The target is a GAF domain-containing protein from the leotiomyceta fungi. The site is mostly loop, with part of a helix and a short stretch of strand, and the binder is an antibody Fv.

Target sequence: MVHADASNFADGITKEDAYEQVLWQAEGLITDQRNWVCNLSNAASLLWHAYKSLESPSKDVNWAGFYVLDKSSQDPQLILGPFQGKVACQTIKFGKGVCGAAAATQETQLVRDVEEFPGHIACDGDSKSEIVVPIVVAQDDGSKKLVAIIDIDCAELNGFDEVDKAHLEQLAALLAKSCDW

Starting design: VH: DVQLQESGPSLVKPSQTLSLTCSVTGDSITRAHWSWIRKFPGNRLEYMGYVASRGRARYNPSLKSRISITRDTSKNQYYLDLNSVTTEDTATYYCANNPLDYWGQGTLVTVSA VL: DIVLTQSPATLSVTPGNSVSLSCRASQSVGANLHWYQQKSHESPRLLIKYVSLRASGIPSRFRGRGRGTRFRLSINSVETEDFGMYFCQQSKDTSVTFGGGTKLEIK

Computed backbone of the complex, before any changes:
């Protein structure tokens, strides 16, 4: 069902075209698949290879993946989910660092320079920029529940911009509705 | 838990440099950003600036010409230098992490002739 | 700079009653608003971050709400240990400013 060709991106592809491929391939891969481990693993691979096919600074992404709500914890926190990159922090408390801010506010955190972000935590000591996009699901009472975050780190400043935000928010919405959480 | 402790003189003469040290225990200063805040008589708080996890400092624009925040990672300490002080710099000075979860006890610095 | 205006400046309350403290920003800070308590002869203590997330060890009687330019801190059934100064603080972008404070005192 899944083909390795889904994560093959042309060298020199534009960011917009790379994201269009990520979204199109992700939609195909999640068809008839609701397991979040499977879907997030594939999404992490697509994102990783998409960035590695772009020019710097985007090529200098050094971590791409997910944290998911830690159901075993009584306190609000995330636990490491599927990812590409080096080993990372295993848990993230809500409100701590860029990832914790995304979880607490349920708003995308687009950080062009991590040294300018209040409360940045240096889990990835080489990261200079980061984008974190919350994955939220609607509850019966009209509230939104945070179930996961997309987290992408870059070793260069300005690795991310509004194109990343818009497309990652689309991916977050797709994953939110397509997985059993 | 992270603990912070301010140290330095309690009395500084006008036109001199106010120099304070913050000693941090319970975490490495290379893993976060570290701030200085002061509280004036009358309970007004002013954020002075921070030194980032990689050592670059950022300052409140109102202080930019007079302030320096530096660190020594081998001692796990960071420092405030405020040049050319006046009596209006009399305040309680706090060190704190950024985003201000943990605060030192504070040290009162009086600027008078 | 973003100016935070807290009201009232002083709030007198009988223990057991509930209160609400106001913080207004001169421009939107989104959800980047935090609340601190400072009792006499103590350092400020973080109560709530990102509008509504209570810090570790903060009792559930402290609740925050708001967004954008208007924020409130509620204290249900005020206890004697709650008297002191309360400050809001914004952290939008690289700017950090504090409100002027609200003194909560016994009636």

All structures and outcomes here come from a prediction model, and real binding may differ. Antibody residues are marked VH or VL and numbered sequentially along each chain; unmarked residues are the target's. Each variant is compared with the parent, the best design so far.

## Variant 1

VH R54, in CDR-H2, rests against E115 and hydrogen-bonds to the G125 and S127 backbone. What does R to S at position 54 do?

The ranking is about level, so the parent stays. Serine hydrogen-bonds to E115 and VH H33 gains a bond to its backbone, perhaps offsetting the lost arginine contacts and a lost VH R56 salt bridge to D113.

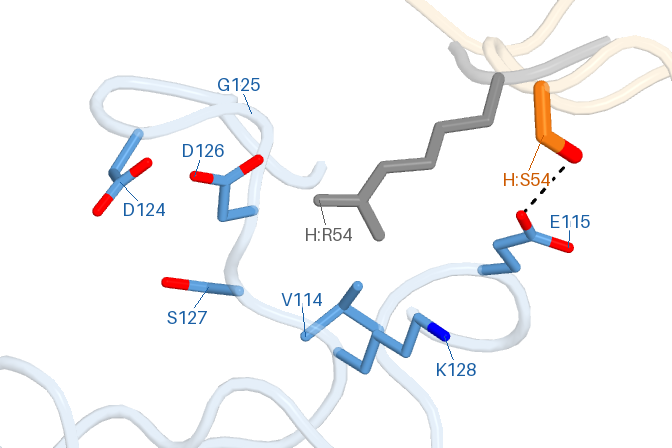
VH R to S at position 54 near E115, G125 and S127, with the old side chain gray, the new one orange and target residues blue. In every panel, a dashed line is a polar contact in that particular model; the discussion ignores those that don't recur across predictions.

## Variant 2

VL A31, in CDR-L1, touches T105. How does A to K at position 31 fare?

It ranks higher and becomes the parent. Lysine keeps that contact, hydrogen-bonds to the T105 backbone and reaches E107. Its length and positive charge probably suit this acidic neighbor.

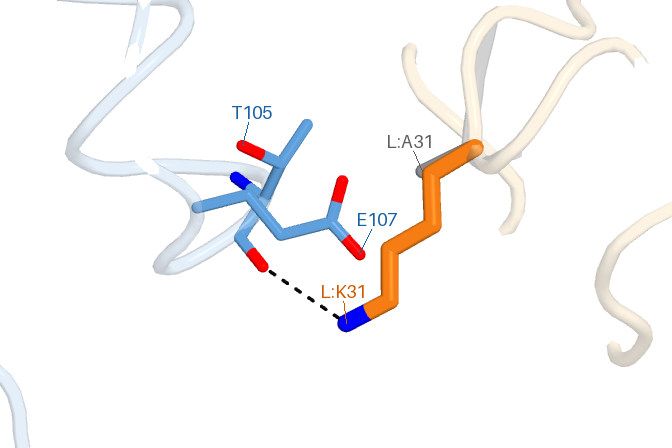
VL A to K at position 31, with T105 and E107.

## Variant 3

VH Y50 hydrogen-bonds to the E115 backbone, and VL L53, in CDR-L2, lies against F94. What follows from Y to N at VH position 50 with L to R at VL position 53?

The variant ranks far lower and is dropped. The model cannot place the antibody reliably, leaving no contacts to interpret and no way to divide the blame.

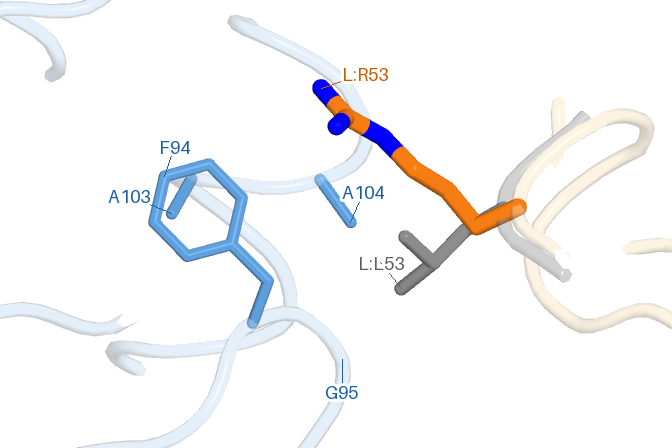
VL L to R at position 53, with F94 and A104.

## Variant 4

VL K31 contacts T105 and E107, while framework residue VL K49 touches G95 and bonds to its backbone. What about K to S at position 31 with K to H at position 49?

Predicted binding is weaker. The new residues still touch T105 and G95, respectively, but both backbone hydrogen bonds and the E107 contact disappear. Shorter reach may explain this, though neither change is isolated.

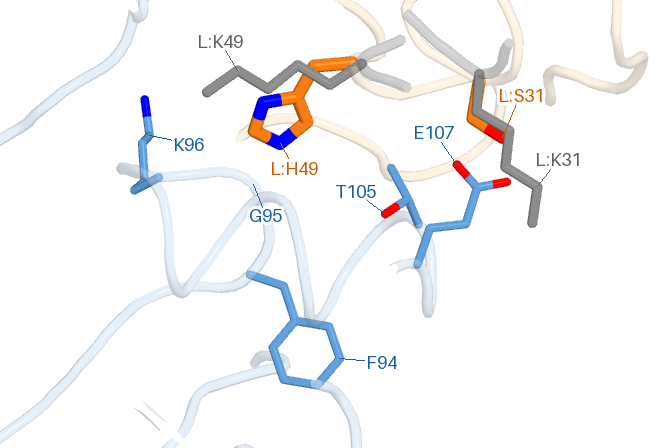
VL K to S at position 31 and K to H at position 49, with G95, T105 and E107.

## Variant 5

VL K31 meets T105 and E107, and VL T94, in CDR-L3, leans on E116. How does K to A at position 31 fare alongside T to G at position 94?

The modelled interaction gets much weaker. Alanine touches only T105, glycine merely grazes P118, and other losses include the VH R58 salt bridge to E116. Trimming both side chains may loosen the wider interface.

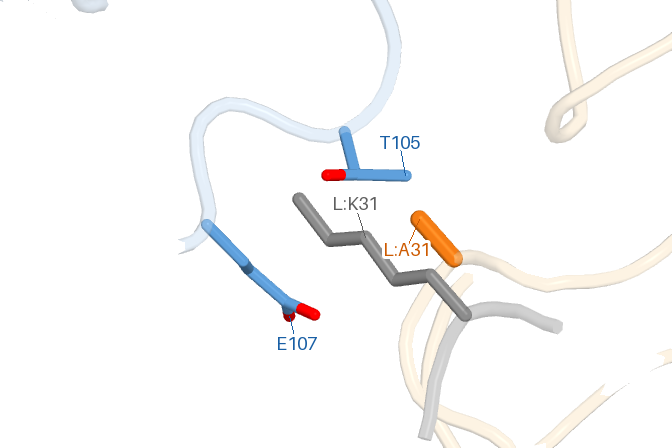
VL K to A at position 31, with T105 and E107.

## Variant 6

In CDR-L3, VL D93 skims P118 and VL V96 has no lasting target contact. What comes of D to T at position 93 with V to L at position 96?

The pair ranks higher and is carried forward. Threonine remains peripheral, while the longer leucine sits against P118. That hydrophobic contact is a plausible cause, but removing a negative charge near an acidic loop could also help.

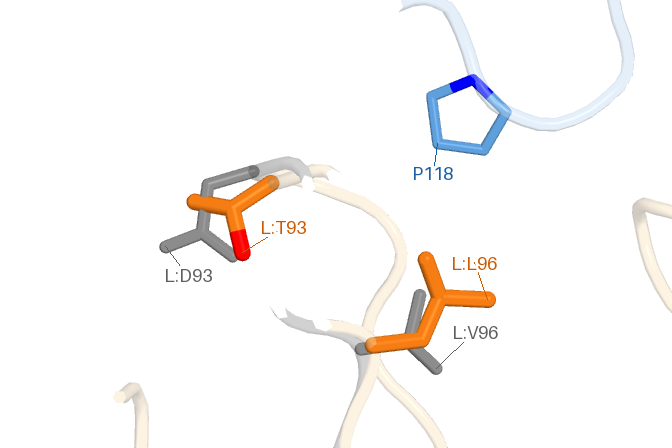
VL D to T at position 93 and V to L at position 96, with P118.

## Variant 7

VL L53 lies against F94. What does L to R at position 53 do alone?

Predicted binding weakens. Arginine touches F94 and A104, and VL K49 gains a bond to the F94 backbone, so lost contacts are not the explanation. A charge may suit this nonpolar patch poorly. The larger drop in variant 3 suggests that replacing VH Y50 also mattered there.

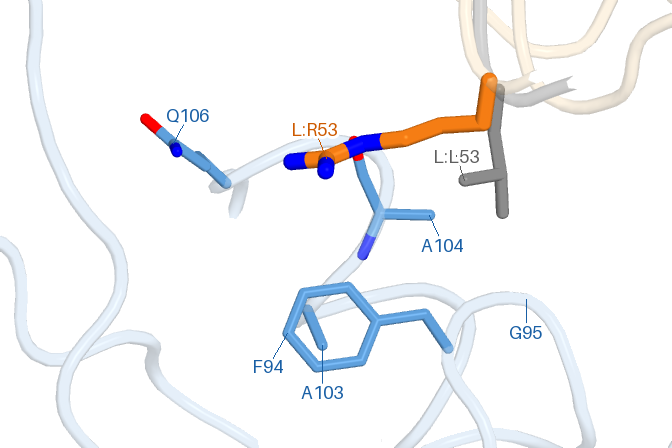
VL L to R at position 53, with F94 and A104.

## Variant 8

VL K31 bonds to the T105 backbone and touches E107. What is the effect of K to A at position 31 by itself?

This variant ranks lower. Alanine still touches T105 but loses the hydrogen bond and E107, supporting the idea that lysine's reach and charged tip matter.

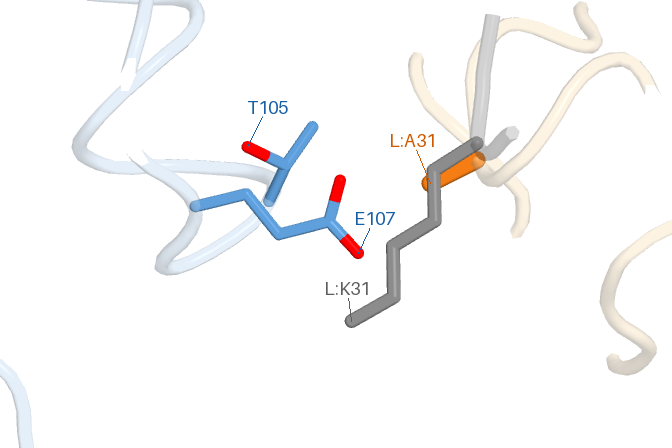
VL K to A at position 31, with T105 and E107.

## Variant 9

VH D101, in CDR-H3, forms a salt bridge with the target's K96, and VL L96 contacts P118. What happens with D to R at VH position 101 and L to I at VL position 96?

Predicted binding is far weaker. Isoleucine still meets P118, but arginine finds no stable partner, and VH N98 loses a bond to the G119 backbone. Reversing the charge opposite K96 is the likelier cause, though it is not tested alone.

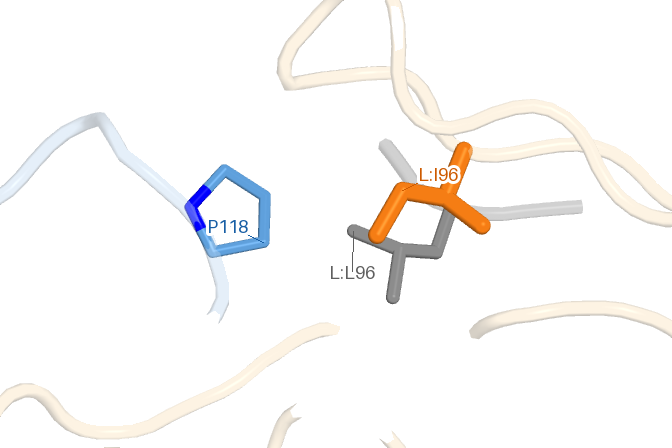
VL L to I at position 96, with P118.

## Variant 10

VH R56, in CDR-H2, forms salt bridges with D113 and E115. How does R to M at position 56 compare?

The ranking hardly moves, and the parent is retained. Methionine only brushes E115. The salt bridges apparently add little, perhaps because water competes for these charges.

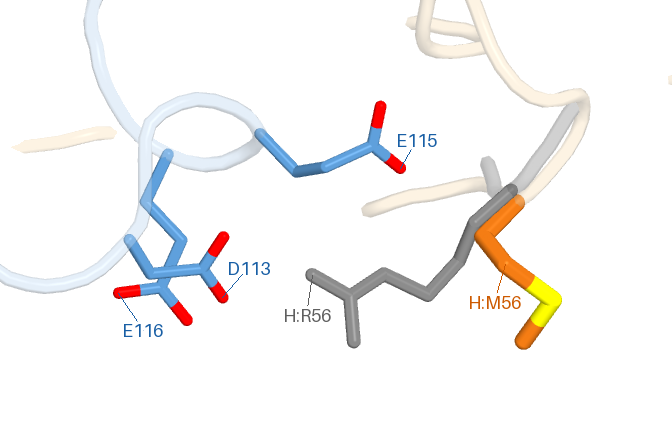
VH R to M at position 56, with D113 and E115.

## Variant 11

VL L53 rests on F94. What does L to Y at position 53 bring?

The modelled interaction gets weaker. Tyrosine touches both F94 and P76, and VL K49 gains a bond to the F94 backbone. These contacts do not explain the decline; leucine's compact shape may simply fit better.

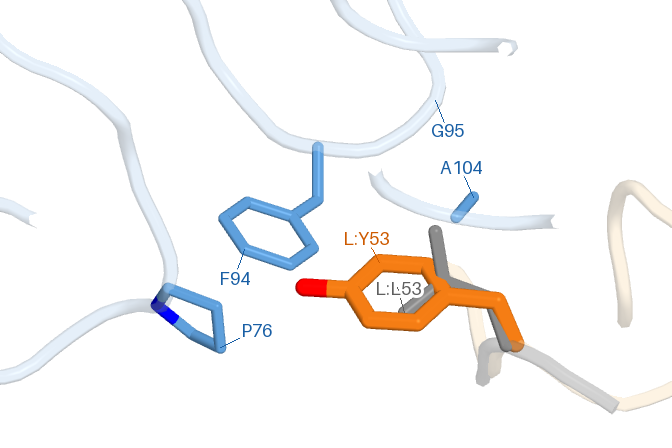
VL L to Y at position 53, with P76 and F94.

## Variant 12

VL Y50, in CDR-L2, lies across G95, A101, A104 and T105. What results from Y to I at position 50?

It ranks far lower. Isoleucine reaches only A104 and T105, and VL K31 loses touch with E107. A broad ring probably covers this surface of small residues better than a short, branched side chain.

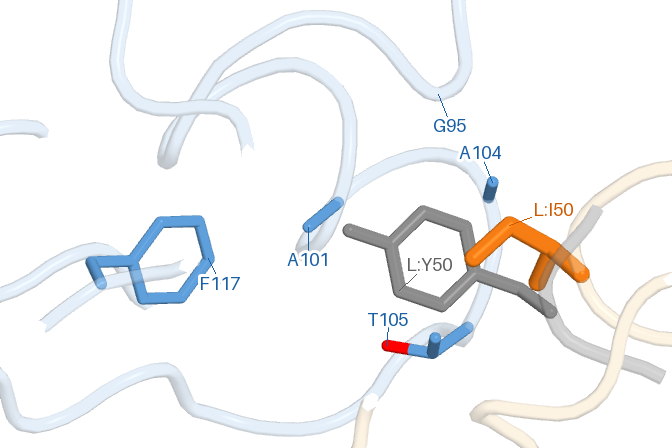
VL Y to I at position 50, with G95, A101, A104 and T105.

## Variant 13

VL T93 makes only glancing contact with P118. Where does T to S at position 93 rank?

It comes out about even and is not adopted. Serine is equally peripheral, so threonine's methyl group seems to matter little, even though VH R58 loses its packing against E116.

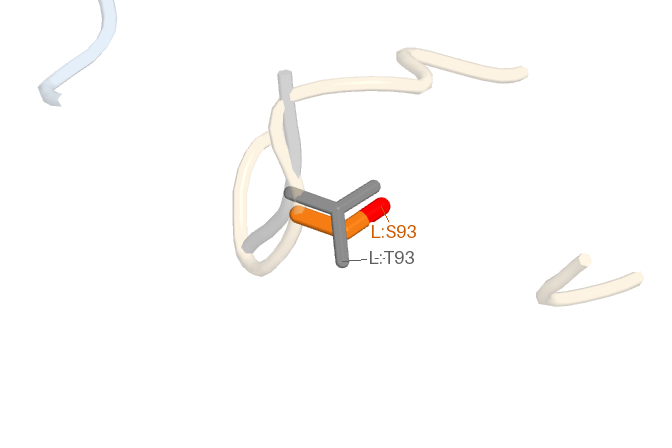
VL T to S at position 93, with no target residue near enough to draw.

## Variant 14

VH P99, in CDR-H3, sits against G119. What does P to G at position 99 do?

Predicted binding is stronger, making this the new parent. Glycine scarcely meets G119, but VH Y102 gains a hydrogen bond to K96. VH D101 trades its K96 salt bridge for packing, and VH H33 loses its bond to the F117 backbone. Glycine's flexibility may let the loop settle more favorably.

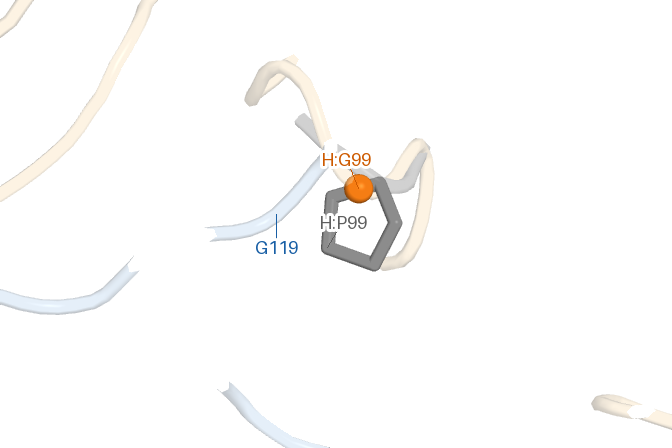
VH P to G at position 99, with G119.

## Variant 15

In CDR-H2, VH S53 has no consistent target contact, while VH R58 lies against E116 and forms a salt bridge with it. What about S to T at position 53 with R to M at position 58?

Predicted binding is essentially unchanged, so the parent stands. Methionine loses E116, but threonine hydrogen-bonds to E115 and VH R56 shifts a salt bridge from E115 to E116, possibly compensating.

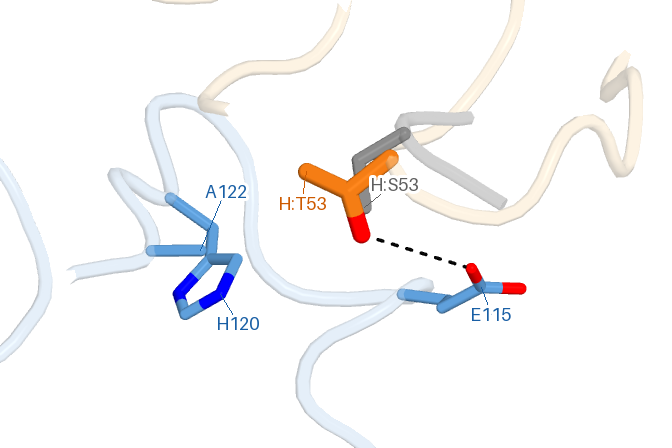
VH S to T at position 53, with E115, H120 and A122.

## Variant 16

VL L53 contacts F94. How does L to D at position 53 fare?

The modelled interaction gets much weaker. Aspartate loses F94 and touches A104 instead. A short, charged side chain is probably a poor match for this nonpolar patch.

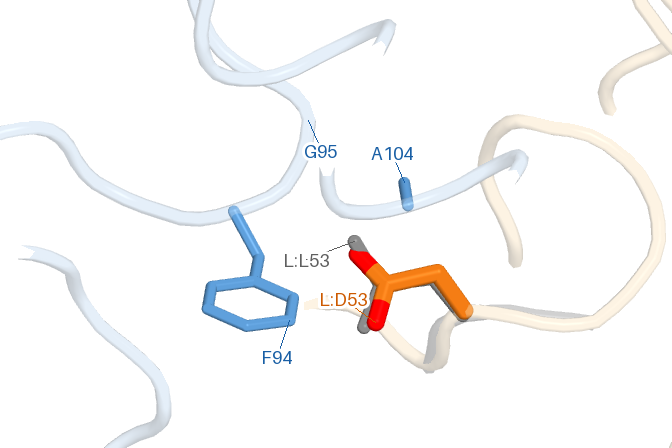
VL L to D at position 53, with F94 and A104.

## Variant 17

VL T93 still grazes P118. What does T to S at position 93 do now that the parent carries VH G99?

Again the ranking is about the same, and the parent stays. Serine just skims P118. VH R56 loses both salt bridges at no clear cost, in keeping with variant 10.

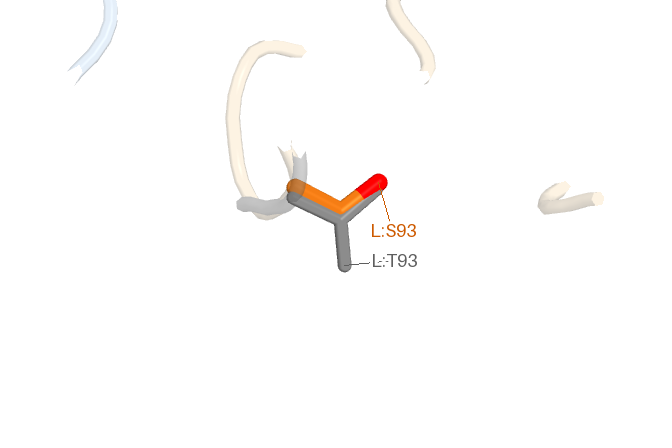
VL T to S at position 93, with no target residue close enough to show.

## The resulting design

Variant 14 is the best overall, ranking far higher than the start with a confidently predicted interface. It carries A to K at VL position 31, D to T at VL position 93, V to L at VL position 96 and P to G at VH position 99.

Final design: VH: DVQLQESGPSLVKPSQTLSLTCSVTGDSITRAHWSWIRKFPGNRLEYMGYVASRGRARYNPSLKSRISITRDTSKNQYYLDLNSVTTEDTATYYCANNGLDYWGQGTLVTVSA VL: DIVLTQSPATLSVTPGNSVSLSCRASQSVGKNLHWYQQKSHESPRLLIKYVSLRASGIPSRFRGRGRGTRFRLSINSVETEDFGMYFCQQSKTTSLTFGGGTKLEIK

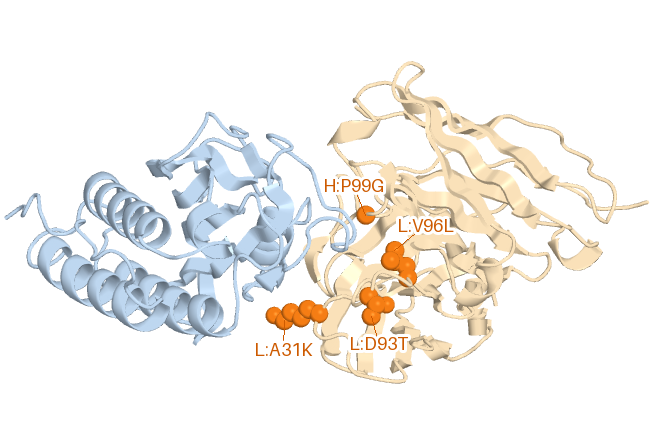
The final complex, with the target pale blue, the binder pale orange and side chains that differ from the start as orange spheres.

## What the target wants

The predictions favor a broad aromatic at VL 50 across G95, A101, A104 and T105, a compact hydrophobic leucine at VL 53 against F94, and lysine at VL 31 reaching T105 and E107. They also favor flexible glycine at VH 99. Evidence from paired changes is less certain, but supports leucine at VL 96 against P118 and keeping VH Y50, VH D101, VL K49 and VL T94.

VH 54, 56 and 58 each tolerate losing arginine in the variants tried, despite the acidic loop opposite, and VL 93 accepts threonine or serine. The predictions disfavor shortening VL 31, replacing the VL 50 ring with isoleucine, putting charge or a bulky ring at VL 53 and, probably, placing a positive charge at VH 101 opposite the target's K96.